Engineer: The target is the ribosomal silencing factor RsfS from Tissierellia, with this sequence: MANLQEQIQAITQACQDKKASDIDVLPVGKMTSLTEYFVLASGNSTAQVDAIADAVIEKMEDLGIEPSHRQGQREARWIVLDFGDVIVHIFHREERDYYGLERLWKKDREEDHEED

The starting design is an 83-residue minibinder: QGFIDRILAARSPDEIAREGRRVAEELKKVADPEQRKAIERFEKLVEGAVERLRKIEDPEERRSEVVRYASLLATAVAAIQLQ

Modelled complex:
């Protein structure tokens, strides 16, 4: 049985295995009942974005979990994988830049590790 | 209350625009200066999303893209609220 921690570790490991950048995990279970986590990752080429998505799908399949919805993999510029409890966004760098996501996410990352 | 729920329920470009604008207004009520910058970026993200969504002529493609953009916008709201 794959709990949420196992799912997140499988997804992040798949992203790391394919050298994804800007991996972010956002716990949203207290904010909505529709999902528990958003995960974001980026690749530098469409080939890498596609490979990241394939790796995520494969690792989740090893846990017995298939995406209920997947979109964008043919073009591989912005792929969404909906696993129910976790929704994964995988961006090509150019698409991430277009939406300004780095500017949104930078502040949150800095706050995670500055407290002692 | 349930900003993420409202955005995830959007099913048209007009609903994306309306819910995105409403969420930005609510977030601004309690925003500090750093959060205000993030909310302004979110507003630009909403505008960009709506611009692209309105250019999609095929209704089924447009509906699918609305769901995808709603997920992205909900992610952005989550990032702002987790600060």
């Amino acid at each position: 049985m794959a709990n949420l921690q196992e799912q997140i570790q499988a997804i992040t490991q798949a992203c790391q295995d394919k050298k994804a950048s800007d991996i972010d995990v956002l716990p949203v279970g207290k904010m909505t009942s529709l999902t528990e986590y958003f995960v974001l990752a980026s690749g530098n080429s469409t080939a890498q974005v596609d490979a990241i998505a394939d790796a995520v799908i494969e690792k989740m399949e090893d846990l017995g979990i298939e995406p209920s919805h997947r979109q964008g993999q043919r073009e591989a510029r912005w792929i969404v994988l909906d696993f129910g409890d976790v929704i994964v966004h995988i961006f090509h760098r150019e698409e991430r830049d277009y939406y300004g996501l780095e500017r949104l996410w930078k502040k949150d990352r800095e706050e995670d590790h500055e407290e002692d | 209350q349930g900003f993420i729920d409202r955005i995830l329920a959007a099913r048209s470009p007009d609903e994306i625009a309306r819910e995105g604008r409403r969420v930005a207004e609510e977030l601004k009520k309690v925003a500090d200066p750093e959060q205000r910058k993030a909310i302004e970026r979110f507003e630009k993200l909403v505008e960009g999303a709506v611009e692209r969504l309105r250019k999609i002529e095929d209704p089924e493609e447009r509906r699918s893209e609305v769901v995808r953009y709603a997920s992205l916008l909900a992610t952005a709201v989550a990032a702002i609220q987790l600060q």

How does it sit on the target?

Analyst: Every structure and binding outcome here is computed, not measured. The binder's helix 4 lies across the target's strands, setting L72 against target W78, F91, Y99 and L101, and T75 against target F38, L40 and W105. From helix 3, binder R52 forms a salt bridge with target E95, while binder R41 lies near the like-charged target R103. Helix 1 covers the target loop around M31.

Engineer: The first trial changes the binder's A to K at position 38. Is that predicted to impair binding?

Analyst: No, predicted binding is left intact. The alanine in helix 3 only grazes target L104, and the lysine merely brushes target R103 through K106. Binder R41 loses its hydrogen bond to the target backbone at no evident cost. The starting design remains the running best.

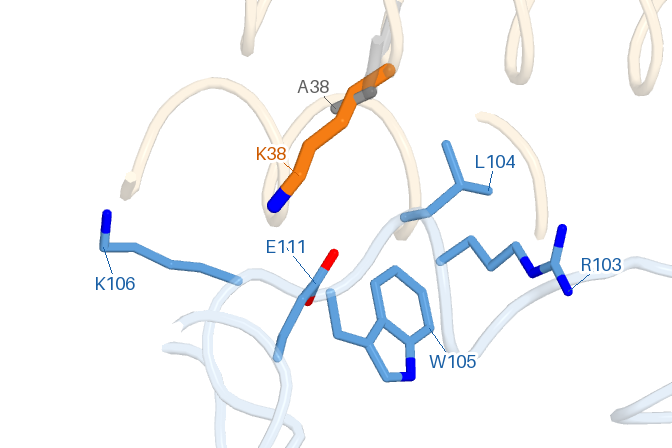
A to K at position 38, with the old side chain gray, the new one orange, and target R103, L104, W105 and K106 blue. Here and below, any dashes link polar atoms that lie close in one sampled model; the text counts only contacts that most of the models share.

Engineer: Weaker or stronger: the binder with S to K at position 64?

Analyst: Neither, by prediction, so serine stays. This helix 4 residue loses its side-chain hydrogen bond to target Q71 but keeps the backbone one, suggesting that the hydroxyl is dispensable.

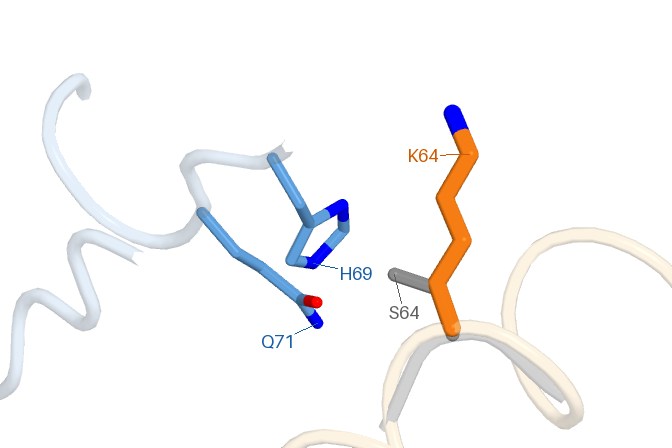
S to K at position 64, beside target H69 and Q71.

Engineer: Do S to T at position 64, S to V at position 71 and A to V at position 78 together help or hurt?

Analyst: They hurt predicted binding badly and are dropped. Binder T64 keeps the backbone bond to target Q71, and V71 trades a hydrogen bond with target H89 for packing. Where binder A78 rests on target F38, valine also meets L26, V28 and M31. Its branched side chain may crowd that spot, but no change is isolated here.

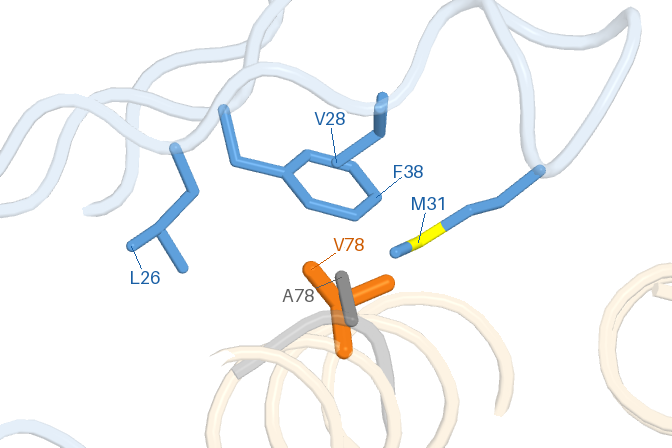
A to V at position 78, among target L26, V28, M31 and F38.

Engineer: What is the expected outcome of E to L at position 65 with L to V at position 72?

Analyst: Binding is likely much impaired relative to the running best. Binder positions 64 and 65 both lose their hydrogen bonds to target Q71, and the shorter V72 no longer reaches target Y99. Either loss could matter.

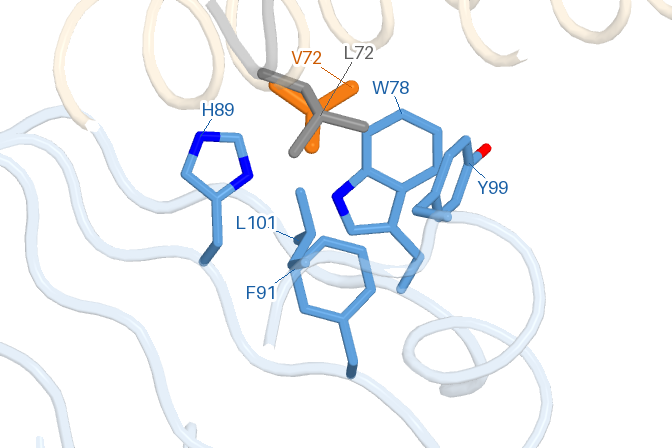
L to V at position 72, with target W78, F91, Y99 and L101.

Engineer: Do R to N at position 41, G to V at position 48 and Q to Y at position 81 give better affinity than the running best has?

Analyst: No, predicted affinity is about equal, and none is kept. Asparagine removes the like-charge pairing with target R103 but gives up the arginine's packing and hydrogen bond. Binder V48 gains packing against target Y98 and Y99, as does binder Y81 against target M31. Gains and losses may cancel.

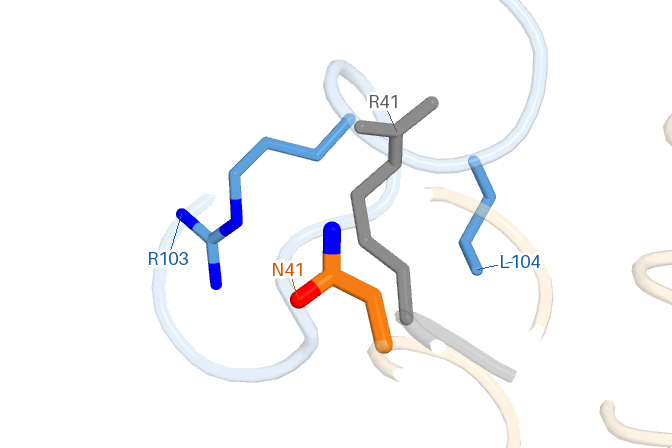
R to N at position 41, beside target R103 and L104.

Engineer: Does L to A at position 45 impair binding?

Analyst: Yes, modelled binding is impaired. Both side chains touch target Y99 from helix 3, so the contacts alone don't explain it. Alanine plausibly buries less of the aromatic ring.

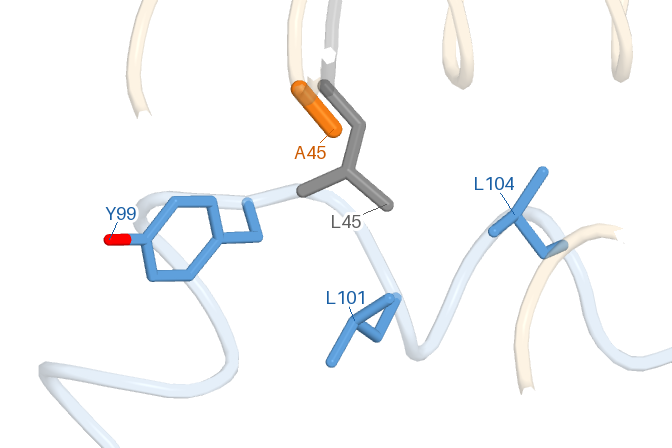
L to A at position 45, near target Y99, L101 and L104.

Engineer: Weaker or stronger with T to L at position 75, Q to V at position 81 and Q to Y at position 83?

Analyst: Weaker, as predicted. Each reaches more of the target: leucine adds L26 and H89, valine settles on M31, and tyrosine adds L26 and W105. However, binder A78 comes away from target F38, so the added bulk may keep helix 4 from seating closely.

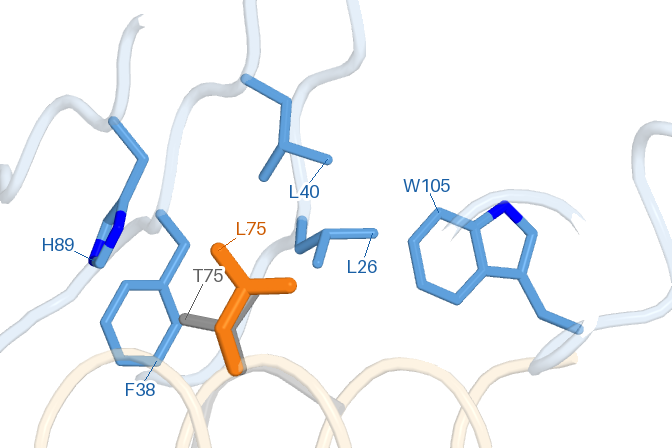
T to L at position 75, among target L26, F38, L40, H89 and W105.

Engineer: Does R to G at position 41 with E to R at position 65 help or hurt?

Analyst: It hurts predicted binding greatly. Glycine abandons target R103 and L104 and may loosen helix 3. Binder R65 finds a salt bridge with target E95, but the hydrogen bonds from binder positions 64 and 65 to target Q71 disappear, as does the one from binder R52 to target Y99.

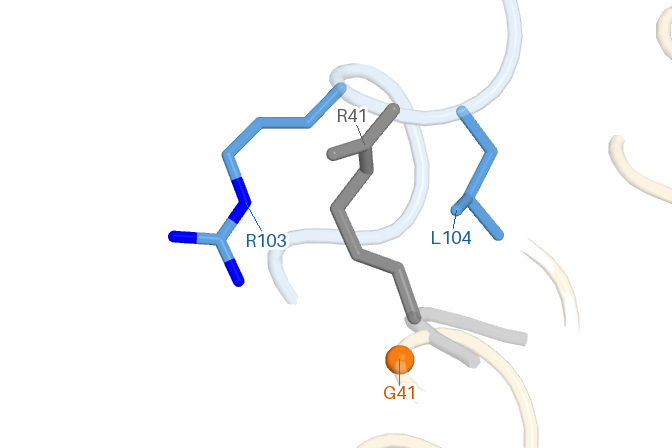
R to G at position 41, facing target R103 and L104.

Engineer: What should we expect from F to V at position 42?

Analyst: Binding is likely far poorer than the running best's. Either residue only skims target L104, so direct contact doesn't explain it. Elsewhere, binder R52 loses its salt bridge to target E95, and binder I4 leaves target M31. Perhaps the phenylalanine supports the arrangement of the binder's own helices.

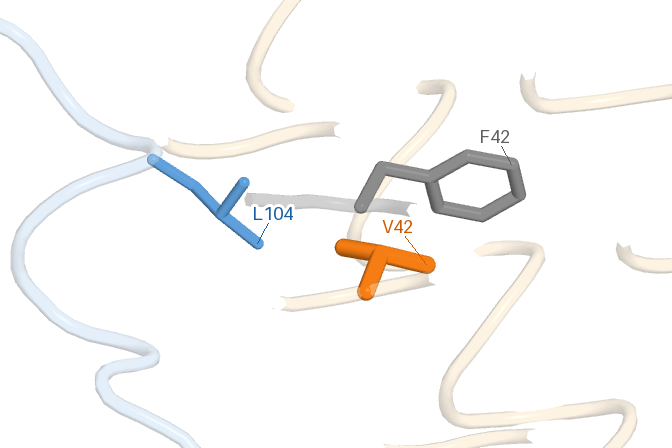
F to V at position 42, near target L104.

Engineer: Does E to R at position 65 with A to V at position 78 give better affinity?

Analyst: No, much poorer predicted affinity. The arginine finds no lasting partner, and the hydrogen bonds to target Q71 vanish again. Valine reaches beyond target F38 to V28 and M31. Both changes appear in earlier large setbacks, but never alone, so the blame can't be divided.

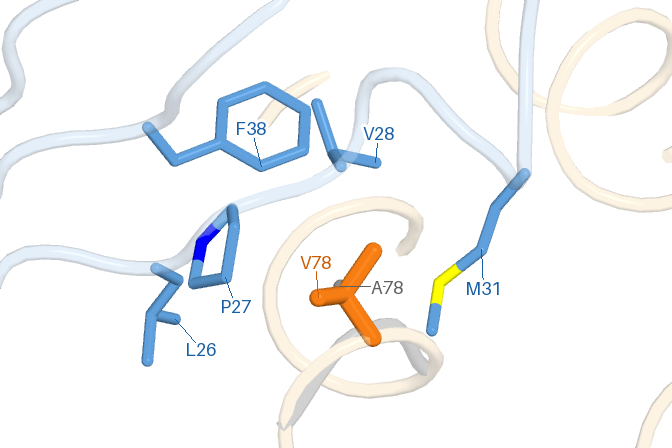
A to V at position 78, with target V28, M31 and F38.

Engineer: Does L to A at position 82 impair binding?

Analyst: Yes, computed binding is impaired. Leucine, at the end of helix 4, covers target L26, P27 and M31, whereas alanine scarcely reaches M31. That hydrophobic patch seems to need a longer side chain.

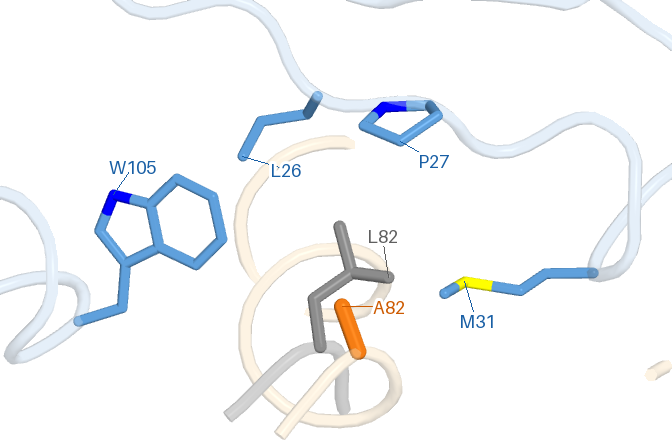
L to A at position 82, beside target L26, P27 and M31.

Engineer: Weaker or stronger with G to N at position 2 and R to E at position 41?

Analyst: Stronger in the prediction, and this becomes the running best. Glutamate keeps the packing against target R103 and L104 while replacing a like-charge pairing with a salt bridge to R103. Binder I80 also settles against target L104. Since binder N2 makes no lasting target contact, the charge reversal is the likelier cause, though it isn't tested alone.

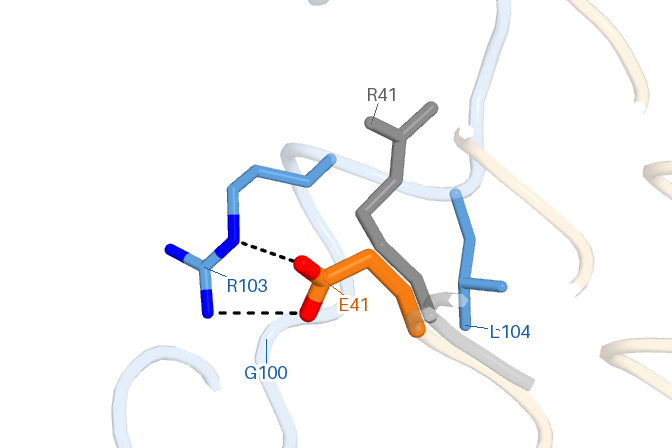
R to E at position 41, with target G100, R103 and L104.

Engineer: Do Q to S at position 1, V to R at position 67 and S to I at position 71 help or hurt?

Analyst: They help predicted binding, and all three carry forward. Their own contacts explain little: serine loses a faint touch on target M31, arginine grazes target L34, and isoleucine swaps a hydrogen bond to target H89 for light contact with F38, I87 and H89. Binder L72 and T75 now press against target H89 while binder A74 leaves target F38, so helix 4 may sit subtly differently.

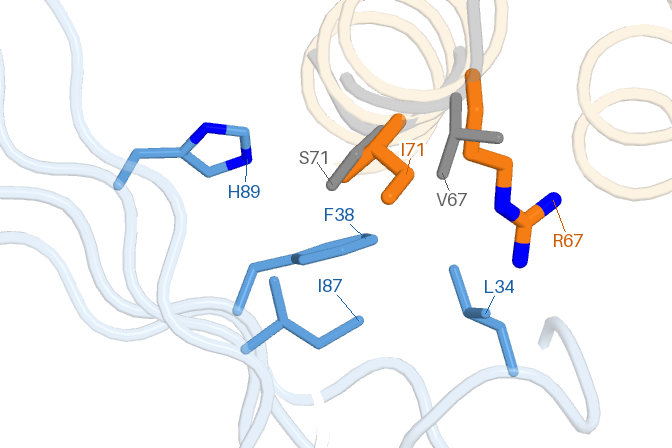
S to I at position 71 and V to R at position 67, near target L34, F38, I87 and H89.

Engineer: What is the expected outcome of R to K at position 68?

Analyst: Binding is likely comparable to the running best, which keeps arginine. Lysine lies along the same target residues, Q71, W78 and V80, and also hydrogen bonds to the W78 backbone. Either long, positive side chain appears to serve.

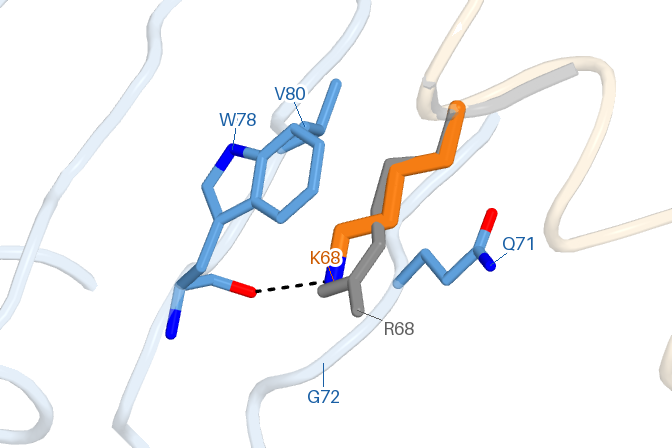
R to K at position 68, against target Q71, W78 and V80.

Engineer: Does T to I at position 75 give better affinity?

Analyst: No, poorer predicted affinity. In the running best, threonine hydrogen bonds to target H89. Isoleucine still touches target F38, L40 and H89, but loses that bond and the contact with target W105. Together with the earlier leucine, this suggests a preference for a small side chain with a hydroxyl.

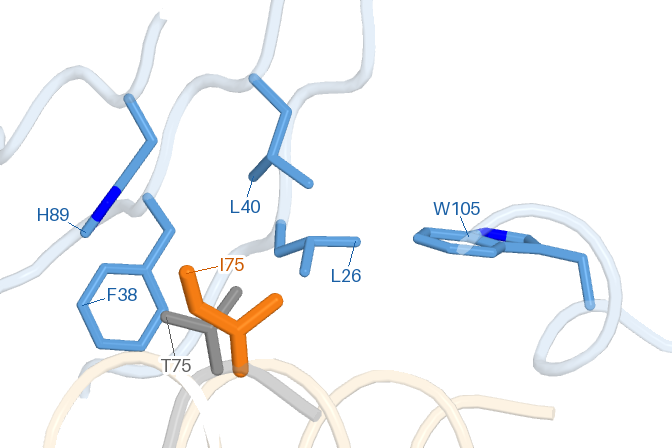
T to I at position 75, among target F38, L40, H89 and W105.

Engineer: Do L to Y at position 82 and Q to D at position 83 impair binding?

Analyst: Yes, modelled binding suffers. Tyrosine holds target L26 and P27 but loses M31. Aspartate gives up the glutamine's hydrogen bond to the target L104 backbone and hardly reaches target K106. The salt bridge from binder R52 to target E95 also goes. Either change could be responsible.

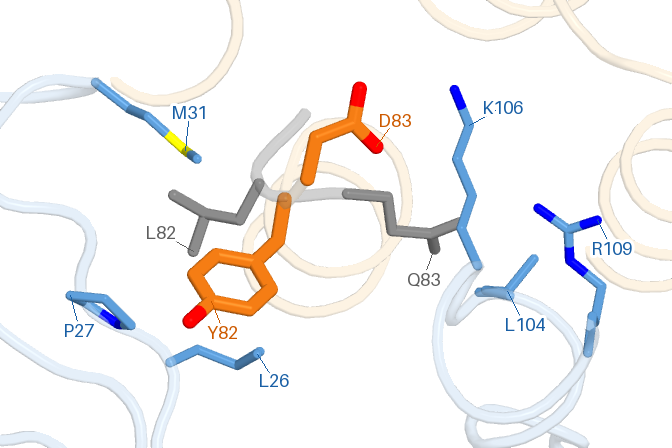
L to Y at position 82 and Q to D at position 83, with target L26, P27, M31, L104 and K106.

Engineer: Weaker or stronger with Y to H at position 69?

Analyst: Stronger by prediction, making a new running best. Like tyrosine, histidine rests against target W78 and Y99 and hydrogen bonds to Y99, so local contacts don't explain the gain. The smaller ring may let helix 3 settle: binder E34 gains a salt bridge and a backbone hydrogen bond with target R109, and binder G48 a backbone hydrogen bond with target Y98.

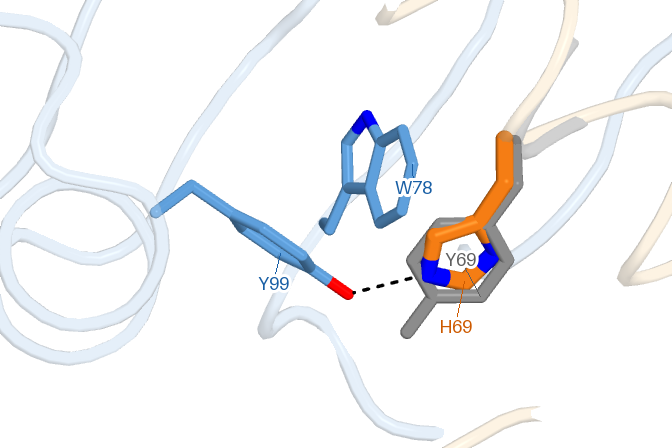
Y to H at position 69, beside target W78 and Y99.

Engineer: Do A to R at position 9, A to L at position 38 and S to N at position 64 help or hurt?

Analyst: Neither, in predicted binding, so none is kept. Binder position 9 stays clear of the target, position 38 touches target L104 either way, and position 64 retains its backbone bond to target Q71. These positions seem tolerant.

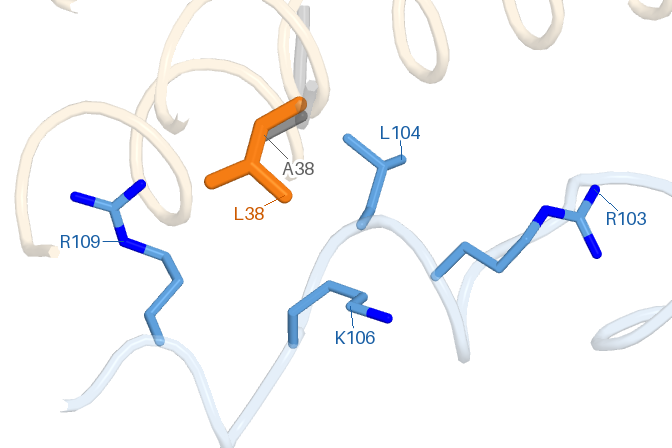
A to L at position 38, near target R103, L104, K106 and R109.

Engineer: What should we expect from A to G at position 49 with L to K at position 72?

Analyst: Binding is likely severely impaired relative to the running best. Lysine keeps target W78 and picks up V80, but loses H89, F91, Y99 and L101, and the binder shifts on the target. A charge probably suits this hydrophobic pocket poorly. Glycine loses a faint contact with target Y99 and may also destabilize helix 3.

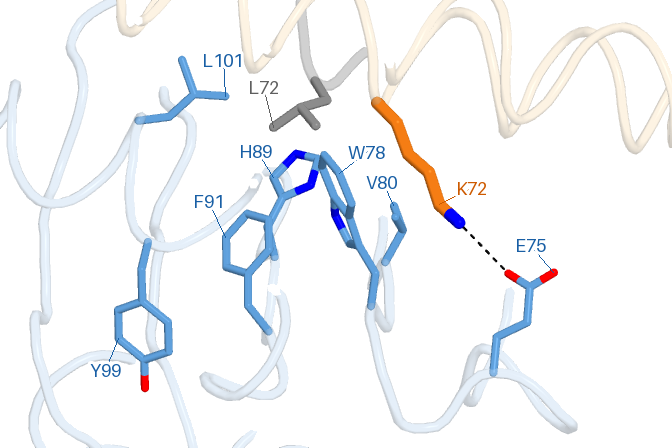
L to K at position 72, with target W78, V80, H89, F91, Y99 and L101.

Engineer: Which design is best overall?

Analyst: The one from the trial of Y to H at position 69, predicted to bind far better than the start, with a confidently modelled interface. It also carries Q to S at position 1, G to N at position 2, R to E at position 41, V to R at position 67 and S to I at position 71.

Its sequence is: SNFIDRILAARSPDEIAREGRRVAEELKKVADPEQRKAIEEFEKLVEGAVERLRKIEDPEERRSEVRRHAILLATAVAAIQLQ

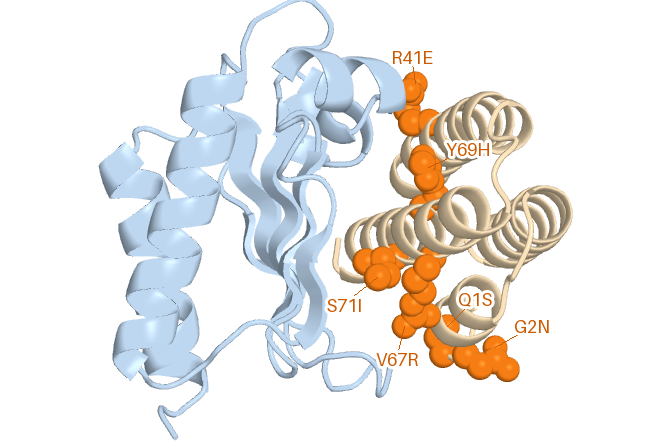
The final complex, with the target pale blue, the binder pale orange and the side chains that differ from the start as orange spheres.

Engineer: What does this target want from a binder?

Analyst: The predictions favor a closely fitting helix 4, with leucine at position 72 in the target's aromatic pocket, threonine at 75 beside target H89 and leucine at 82 on the patch around target L26. They prefer histidine to tyrosine at binder position 69 and accept arginine or lysine at 68. On helix 3, they favor phenylalanine at 42 and leucine at 45, and the best design retains binder R52 paired with target E95.

Less certainly, because the evidence comes from combined changes, they favor glutamate at binder position 41 opposite target R103, glutamate at 65 by target Q71 and alanine at 78. They argue against shrinking the binder's hydrophobic anchors, placing a charge at 72, or adding bulk at 75 or 78, even when the larger side chain touches more of the target.